# Fitting a nanobody to a GPW/gp25 family protein

A surface of methionines and other nonpolar side chains, interspersed with arginines, poses a mixed chemical problem: a binder has to cover the greasy parts while leaving the charges paired or in water. The target here, a GPW/gp25 family protein from Alteromonadales, presented such a surface across its helices and a neighboring strand. Every structure and binding outcome described here came from computational prediction rather than measurement.

Target sequence: MWQGMNKSTGRKITDAEHISQSVTDIITTPIGSRVMRRNYGSYVPRLLDYPQNNATRMRLIAATVMALTDFEPRIRVRKVEIYADKGGKMLMTINADRADSGEMLTLENIRMTTA

Starting nanobody sequence: QLQLVESGGGLVQAGGSMRLSCAASGSIIKYIMGWHRQAPGKQRELVAAIVGEITLYDDSVKGRFTISRDNTKNTVYLQMNSLKVEDTAVYYCARIDLIGAVWYYYWGQGTQVTVSS

A model of the two together, with the target as the first chain:
Amino acid sequence: MWQGMNKSTGRKITDAEHISQSVTDIITTPIGSRVMRRNYGSYVPRLLDYPQNNATRMRLIAATVMALTDFEPRIRVRKVEIYADKGGKMLMTINADRADSGEMLTLENIRMTTA
Amino acid sequence: QLQLVESGGGLVQAGGSMRLSCAASGSIIKYIMGWHRQAPGKQRELVAAIVGEITLYDDSVKGRFTISRDNTKNTVYLQMNSLKVEDTAVYYCARIDLIGAVWYYYWGQGTQVTVSS
Repeated sequence: MWQGMNKSTGRKITDAEHISQSVTDIITTPIGSRVMRRNYGSYVPRLLDYPQNNATRMRLIAATVMALTDFEPRIRVRKVEIYADKGGKMLMTINADRADSGEMLTLENIRMTTA
Repeated sequence: QLQLVESGGGLVQAGGSMRLSCAASGSIIKYIMGWHRQAPGKQRELVAAIVGEITLYDDSVKGRFTISRDNTKNTVYLQMNSLKVEDTAVYYCARIDLIGAVWYYYWGQGTQVTVSS
């Protein structure tokens, strides 16, 4: 019995959606917070406790790139933008390429919340 | 023991260009590499950094300076265009380790850049 004609069978989470979920999890997970994976995550949550000036912004960008290089190899990060929304919440937008295809991905409005 | 050796500095007229090089004794591939400068009587300041394929610049040099690297030669470059007298400083190459949200630096010896009007 073939089920290939069922229109709903193509509703798997896209690779882009899976990558977006992974990126958000890596960035928002404080390093040391996972019992079985103490190096997993990023220093981004800790940096949000610092005064938000140009030096901290550069450190946030570097911390993001280092964490994604270690834990999300399916992408190459091209640009990281850090900004505040109208309510003062800190947000991040990431432009990346798929490492396998070169296809562009934009990961918008990632909240950088303290754990 | 990591060693970083800067070269390419010297005297240049304002509006001119200069390229600095930083040769590392070991691999630079998975590290943050940066150029800092220190003018007389001032604190050493970050000018540019490269991490992965992302380049970061201080606002005072954005659009004029370009950091790059050659991983096969373990070498980092700083291309400096449209130089100004205020760019006069000792330029230092650094490898930067990010540990516990703190940057730890391994410094080169520095190379003098002098921009004359």

Residues are numbered sequentially along each chain, without an antibody numbering scheme. In the starting model, the binder's Ile32 in CDR1 lay against target Met66, and its framework Leu46 against target Met58. CDR2 spanned the target's helical Ile61, Ala62, Val65 and Met66 and the strand around Arg78, while CDR3 reached target Tyr43, Leu47, Arg59 and Ala63. Each candidate was made from, and compared with, the best design up to that point, called the baseline.

## The helical face

Leu56Phe, in CDR2, was computed to be neutral, so the starting design remained the baseline. Leucine had rested on target Ile61, and phenylalanine reached Met58 as well. Elsewhere, binder Lys30 gained a salt bridge to target Asp70, while binder Ile54 lost contact with target Val65. The gains and the loss may have offset each other.

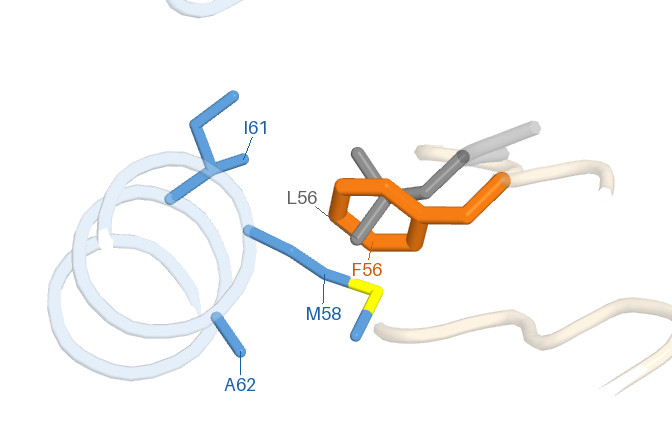
Leu56Phe, with the old side chain in gray, the new one in orange, and target Met58, Ile61 and Ala62 in blue. These views use one predicted model apiece and draw its polar contacts as dashes; the description keeps to bonds found in a majority of the models.

With Ile32Trp, in CDR1, the candidate was expected to be a weaker binder and was set aside. Isoleucine had packed against target Met66, but the tryptophan variant could not be placed reliably on the target. Its large indole ring may have needed more room than the site offered.

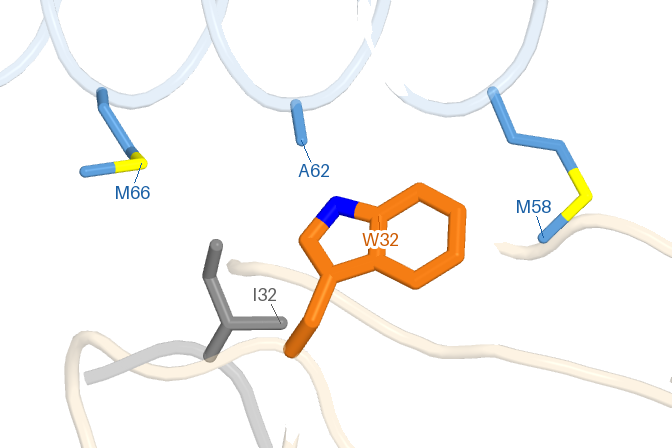
Ile32Trp beside target Met58, Ala62 and Met66.

The CDR3 mutation Leu98Ala was computed to be unfavorable and was dropped. Leucine had touched target Tyr43 and Ala63. No dependable pose emerged for the variant, but a methyl group was presumably too short to cover the same nonpolar surface.

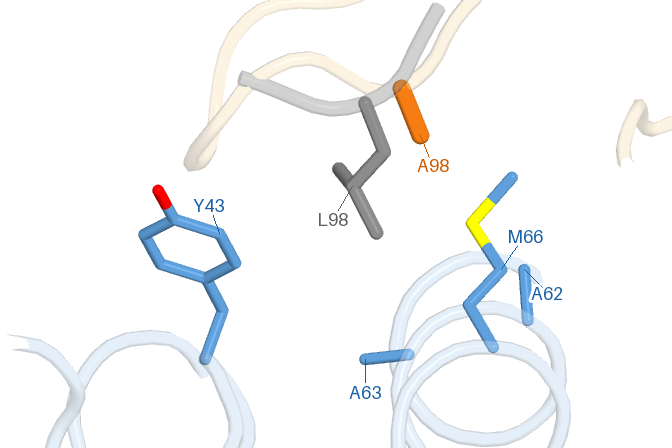
Leu98Ala with target Tyr43, Ala62, Ala63 and Met66.

## CDR2 between helix and strand

Ile54Val was computed to be favorable and became part of the baseline. Isoleucine had contacted target Val65 on the helix and Val77, Arg78 and Lys79 on the strand. Valine kept all but Lys79, and binder Ala101 gained a contact with target Tyr43. Removing one carbon while keeping the branch next to the backbone may have let the nanobody settle more comfortably.

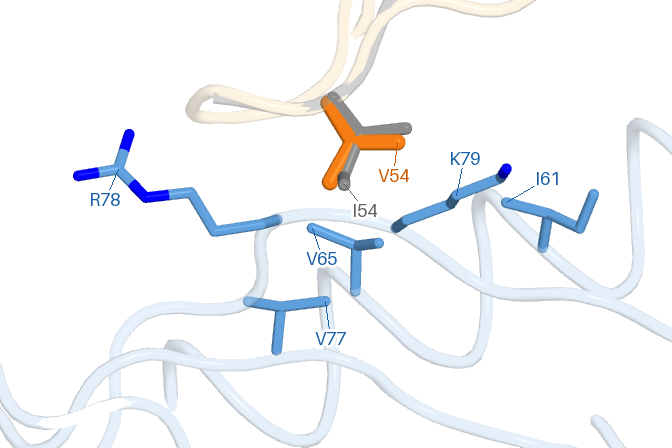
Ile54Val among target Ile61, Val65, Val77, Arg78 and Lys79.

The Val54Phe candidate was expected to be a much weaker binder, so valine stayed. The ring retained valine's partners and added target Ile61, Lys79 and Val80, and binder Glu53 gained a salt bridge to target Arg76. However, binder Val51 lost target Ala62. Touching more residues need not mean fitting better, and the ring may have wedged CDR2 away from the helix.

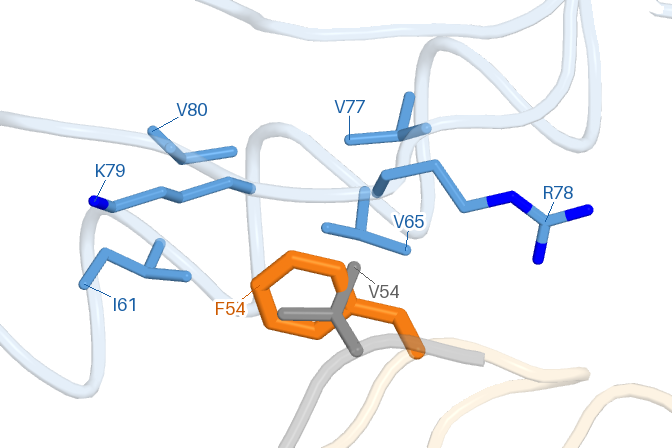
Val54Phe among target Ile61, Val65, Val77, Arg78, Lys79 and Val80.

Val51Gln, in the same loop, was computed to be strongly unfavorable and was discarded. Valine had covered target Ala62, Val65 and Met66, whereas glutamine kept only Val65, and binder Ala101 parted from target Tyr43. An amide needs hydrogen-bond partners to repay the cost of leaving water, and this nonpolar patch probably offered none.

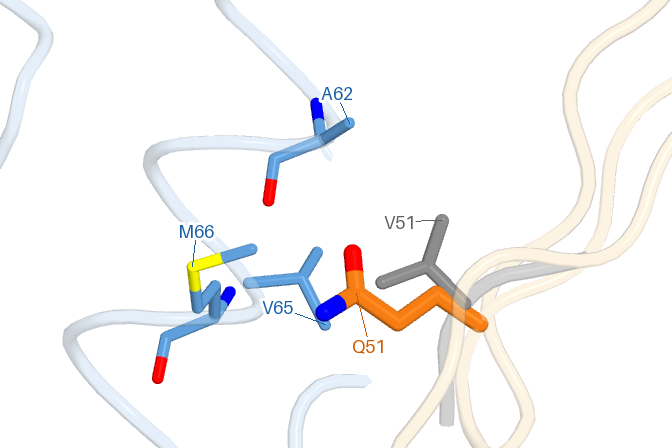
Val51Gln facing target Ala62, Val65 and Met66.

Val54Trp gave a candidate expected to bind far more weakly, leaving the baseline unchanged. Valine had fitted against target Val65, Val77 and Arg78, while the prediction for tryptophan was too uncertain to assign contacts. Excess bulk was a plausible cause, as with phenylalanine.

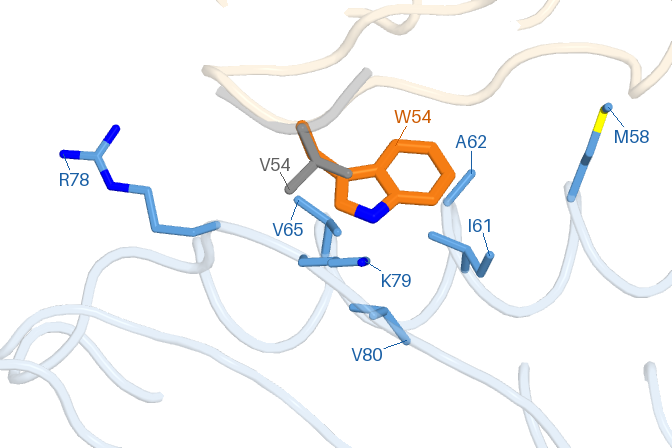
Val54Trp laid onto the earlier design's pose, near target Met58, Ile61, Ala62, Val65, Arg78, Lys79 and Val80.

## Around target Met58 and Tyr43

Leu56Phe, now made alongside binder Val54, was computed to be favorable and was carried forward. In this background leucine had touched target Met58 and Ile61. Phenylalanine lay against target Asn54 and Met58, and binder Ala49 also came into contact with that methionine. The same mutation had been neutral alongside binder Ile54, which suggested that the ring's value depended on how the rest of CDR2 sat.

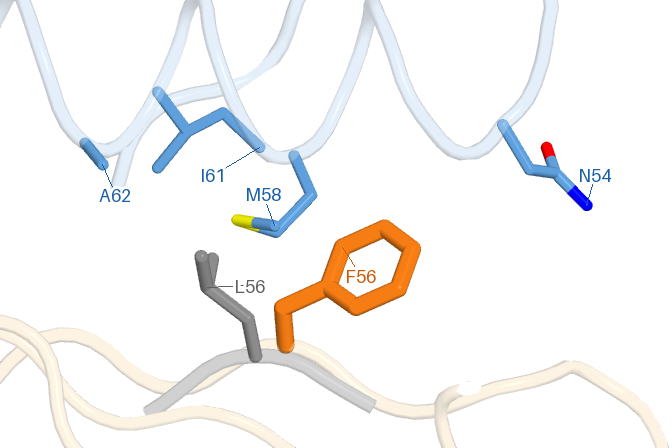
Leu56Phe with target Asn54, Met58, Ile61 and Ala62.

In CDR3, Ala101Thr was expected to weaken binding and was not kept. Alanine had contacted target Tyr43 and Arg46, but threonine held only Arg46. Its branched side chain may have kept the loop from approaching the tyrosine closely.

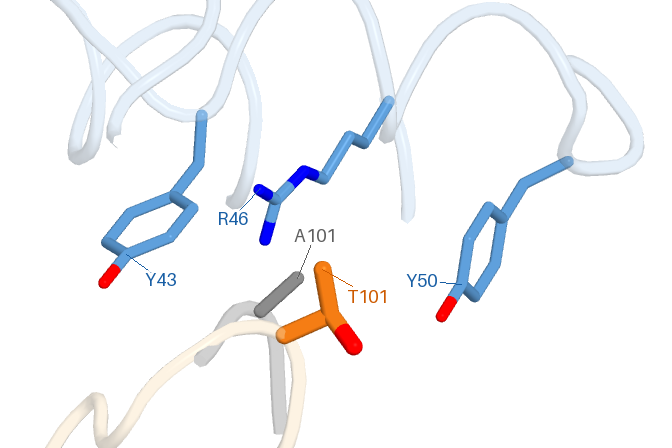
Ala101Thr near target Tyr43, Arg46 and Tyr50.

Ala49Ile, in CDR2, was computed to be unfavorable, and the baseline stood. Isoleucine touched target Met58 just as alanine had, and binder Phe56 gained target Ile61. These contacts did not explain the decline.

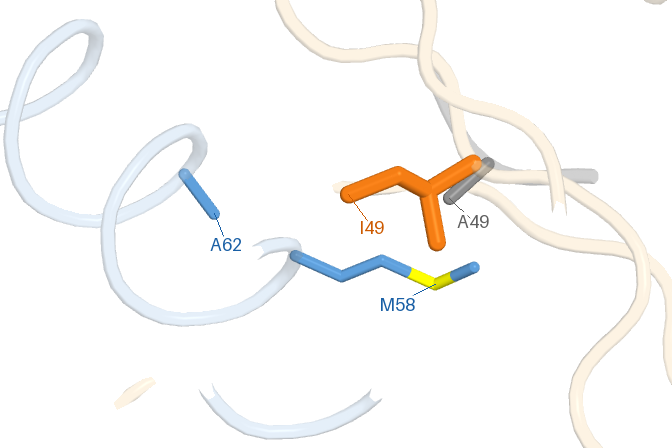
Ala49Ile beside target Met58 and Ala62.

The Ala49Val candidate was expected to be a weaker binder too, so alanine remained. Although larger than alanine, valine only grazed target Met58. Binder Phe56 picked up target Ile61, and binder Ala101 exchanged target Tyr43 for Leu47. Together with the isoleucine result, this suggested that branched side chains at position 49 nudged the nanobody out of its preferred seating.

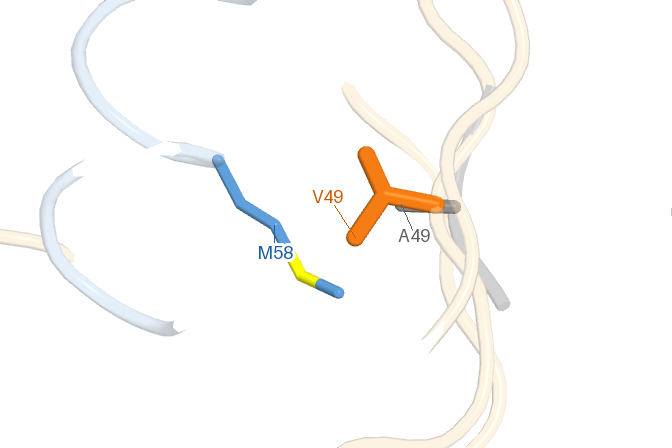
Ala49Val beside target Met58.

## Along the helix from target Asn54 to Met66

Ile32Tyr was computed to be highly unfavorable and was rejected. In this baseline, isoleucine lay against target Ala62 and Met66, and tyrosine kept only Ala62. Binder Ala49 also lost target Met58. A salt bridge from binder Lys30 to target Asp70 and a contact from binder Phe56 to target Ile61 appeared, but apparently could not compensate for a ring that fitted the helix poorly.

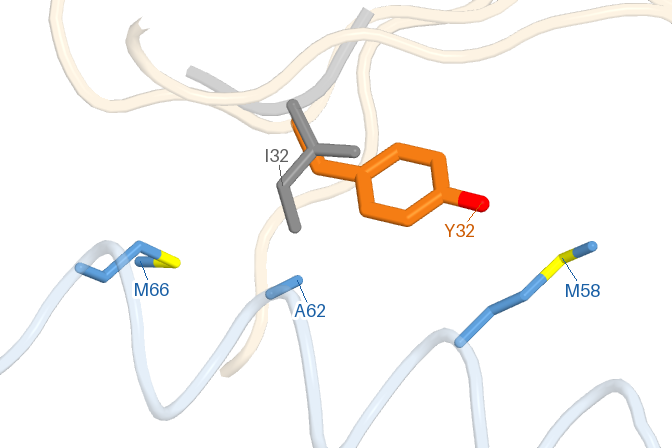
Ile32Tyr with target Met58, Ala62 and Met66.

Weaker binding was expected from Phe56Ile, so phenylalanine was retained. Isoleucine kept target Met58 but traded Asn54 for Ile61 and Ala62. Binder Tyr57 gained a backbone hydrogen bond with target Arg57, while binder Ala49 lost target Met58. With binder Val54 present, the flat ring seemed to suit this stretch of helix better than leucine or isoleucine did.

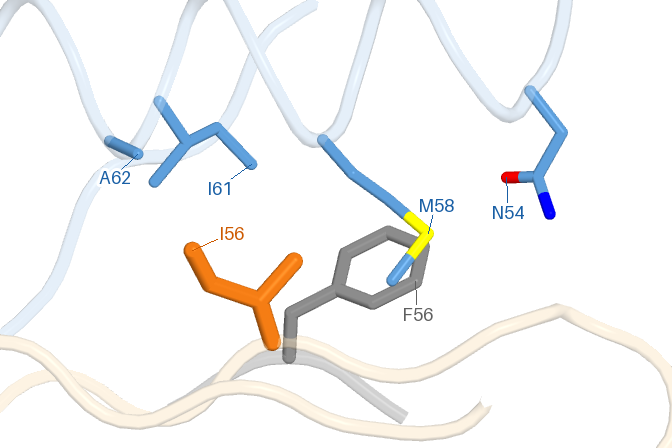
Phe56Ile along target Asn54, Met58, Ile61 and Ala62.

## The strand and the adjoining helix

Val54Leu was computed to be very unfavorable and went no further. In the current baseline, valine touched target Val65, Val77, Arg78 and Lys79, but the leucine variant yielded no trustworthy arrangement. Leucine is only one carbon larger and branches farther from the backbone, so shape as well as size may have mattered.

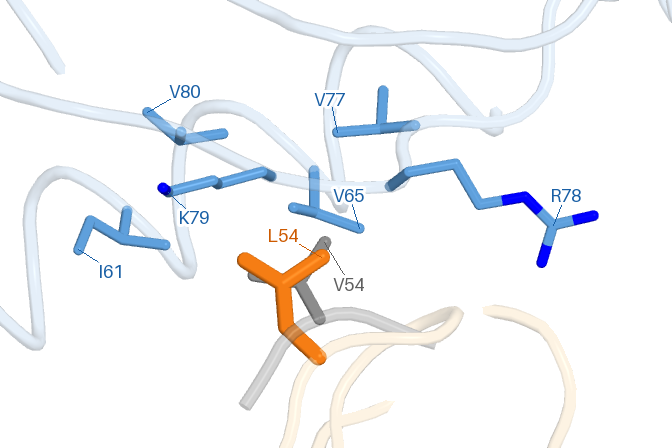
Val54Leu among target Ile61, Val65, Val77, Arg78, Lys79 and Val80.

The CDR3 candidate Trp103Glu was expected to bind about as well as the baseline, which kept its tryptophan. The indole had covered target Leu47, Arg59 and Ala62. Glutamate touched only Arg59 but formed a salt bridge with it. Meanwhile, binder Ala101 gained target Leu47 and binder Leu98 lost target Tyr43. Charge pairing may have roughly replaced the lost nonpolar packing.

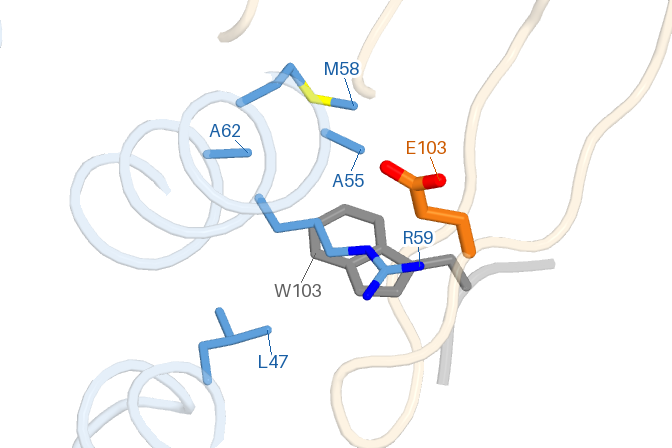
Trp103Glu with target Leu47, Ala55, Met58, Arg59 and Ala62.

Val54Thr was expected to make a much weaker binder and was not adopted. Threonine left all of valine's partners and touched target Ile61 instead. Binder Ile32, Ala49 and Ala101 lost target Met66, Met58 and Tyr43, respectively, although binder Lys30, Glu53 and Ala101 made new interactions with target Asp70, Arg78 and Leu47. Because threonine nearly matches valine in shape, the likely culprit was a hydroxyl where the site favored a methyl.

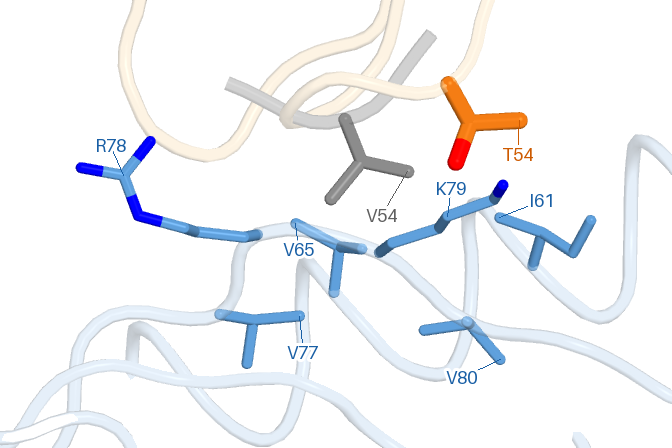
Val54Thr among target Ile61, Val65, Val77, Arg78, Lys79 and Val80.

## CDR1 and CDR3 on the helices

Ile32Phe was computed to be strongly unfavorable, and isoleucine stayed. The ring kept target Ala62 but exchanged Met66 for Met58, while binder Ala49 and Ala101 lost target Met58 and Tyr43, respectively. Binder Lys30 and Phe56 made the same gains as in the tyrosine variant. Since phenylalanine has no hydroxyl, aromatic bulk was the simplest explanation for all the results at position 32.

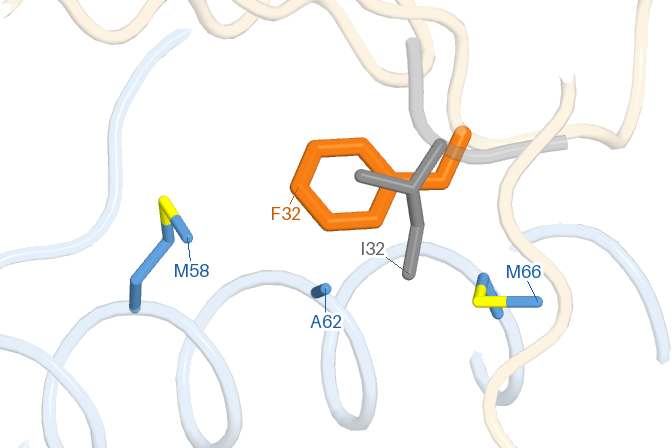
Ile32Phe beside target Met58, Ala62 and Met66.

With Ala101Leu, the nanobody was expected to be a weaker binder, so the baseline held. Leucine touched target Tyr43 and Arg46 as alanine had, and binder Phe56 gained target Ile61. The contacts gave no clear reason, although the extra bulk brought this position no new partner.

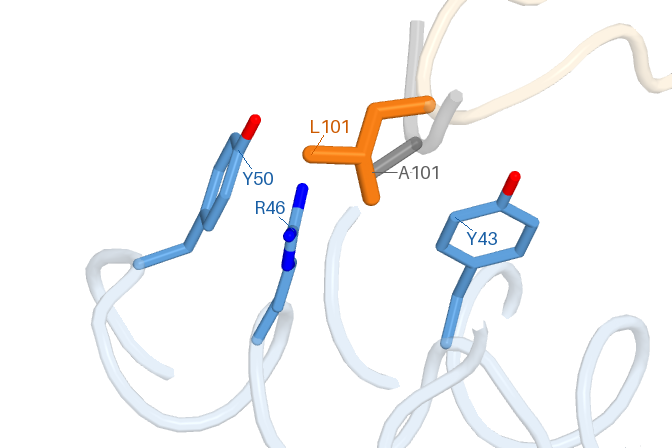
Ala101Leu near target Tyr43, Arg46 and Tyr50.

Ala101Gly was computed to be favorable and joined the baseline. Alanine's packing against target Tyr43 and Arg46 gave way to a backbone hydrogen bond with Tyr43. Glycine has no side chain and permits unusual backbone angles, which may have let the loop approach closely enough to form that bond. This reading also fitted the poorer results with threonine and leucine.

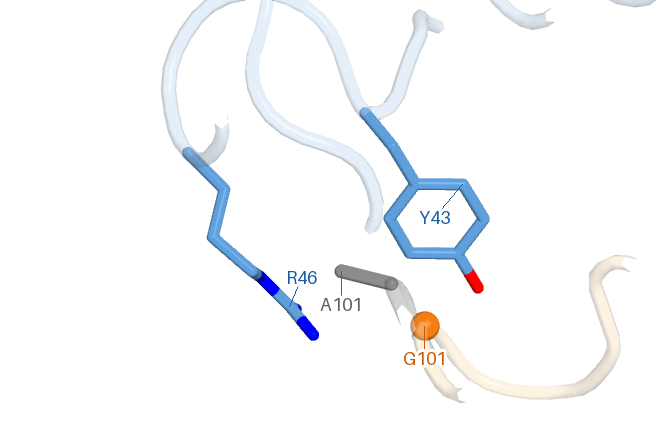
Ala101Gly near target Tyr43 and Arg46.

## The whole interface

The best design in the series carried Ile54Val/Leu56Phe/Ala101Gly. It was expected to be a much stronger binder than the starting nanobody, and its interface was predicted with confidence.

Final nanobody sequence: QLQLVESGGGLVQAGGSMRLSCAASGSIIKYIMGWHRQAPGKQRELVAAIVGEVTFYDDSVKGRFTISRDNTKNTVYLQMNSLKVEDTAVYYCARIDLIGGVWYYYWGQGTQVTVSS

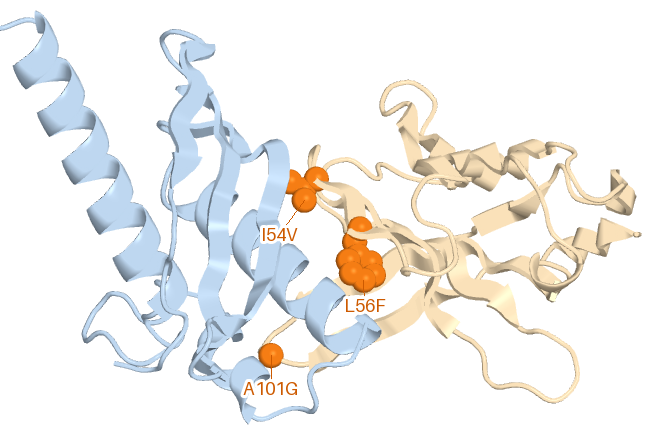
The final complex, with the target in pale blue, the binder in pale orange, and the side chains that differ from the start as orange spheres.

At the center of the site, the predictions favored compact, branched, nonpolar side chains: binder Ile32 against target Ala62 and Met66, binder Val51 against target Ala62 and Val65, and binder Val54 between target Val65 and the strand. Over target Met58, they favored a small residue at binder position 49 and, with valine at 54, phenylalanine at 56. Near target Tyr43, they preferred the nonpolar reach of binder Leu98 and the backbone hydrogen bond of binder Gly101.

Target Arg59 accepted either tryptophan packing or a glutamate salt bridge from binder position 103. In the final model, binder Glu53, Asp58 and Tyr105 also made polar interactions with target Arg78, Asn54 and Arg59, respectively, and binder Leu46 lay against target Met58, although no mutation tested their contributions.

The substitutions to avoid in the binder, according to the predictions, were aromatic rings at 32, glutamine at 51, larger or polar replacements for valine at 54, enlargement at 49 or 101, and shortening to alanine at 98. Overall, they favored matching each side chain's size, shape and polarity to its patch over simply reaching more of the target.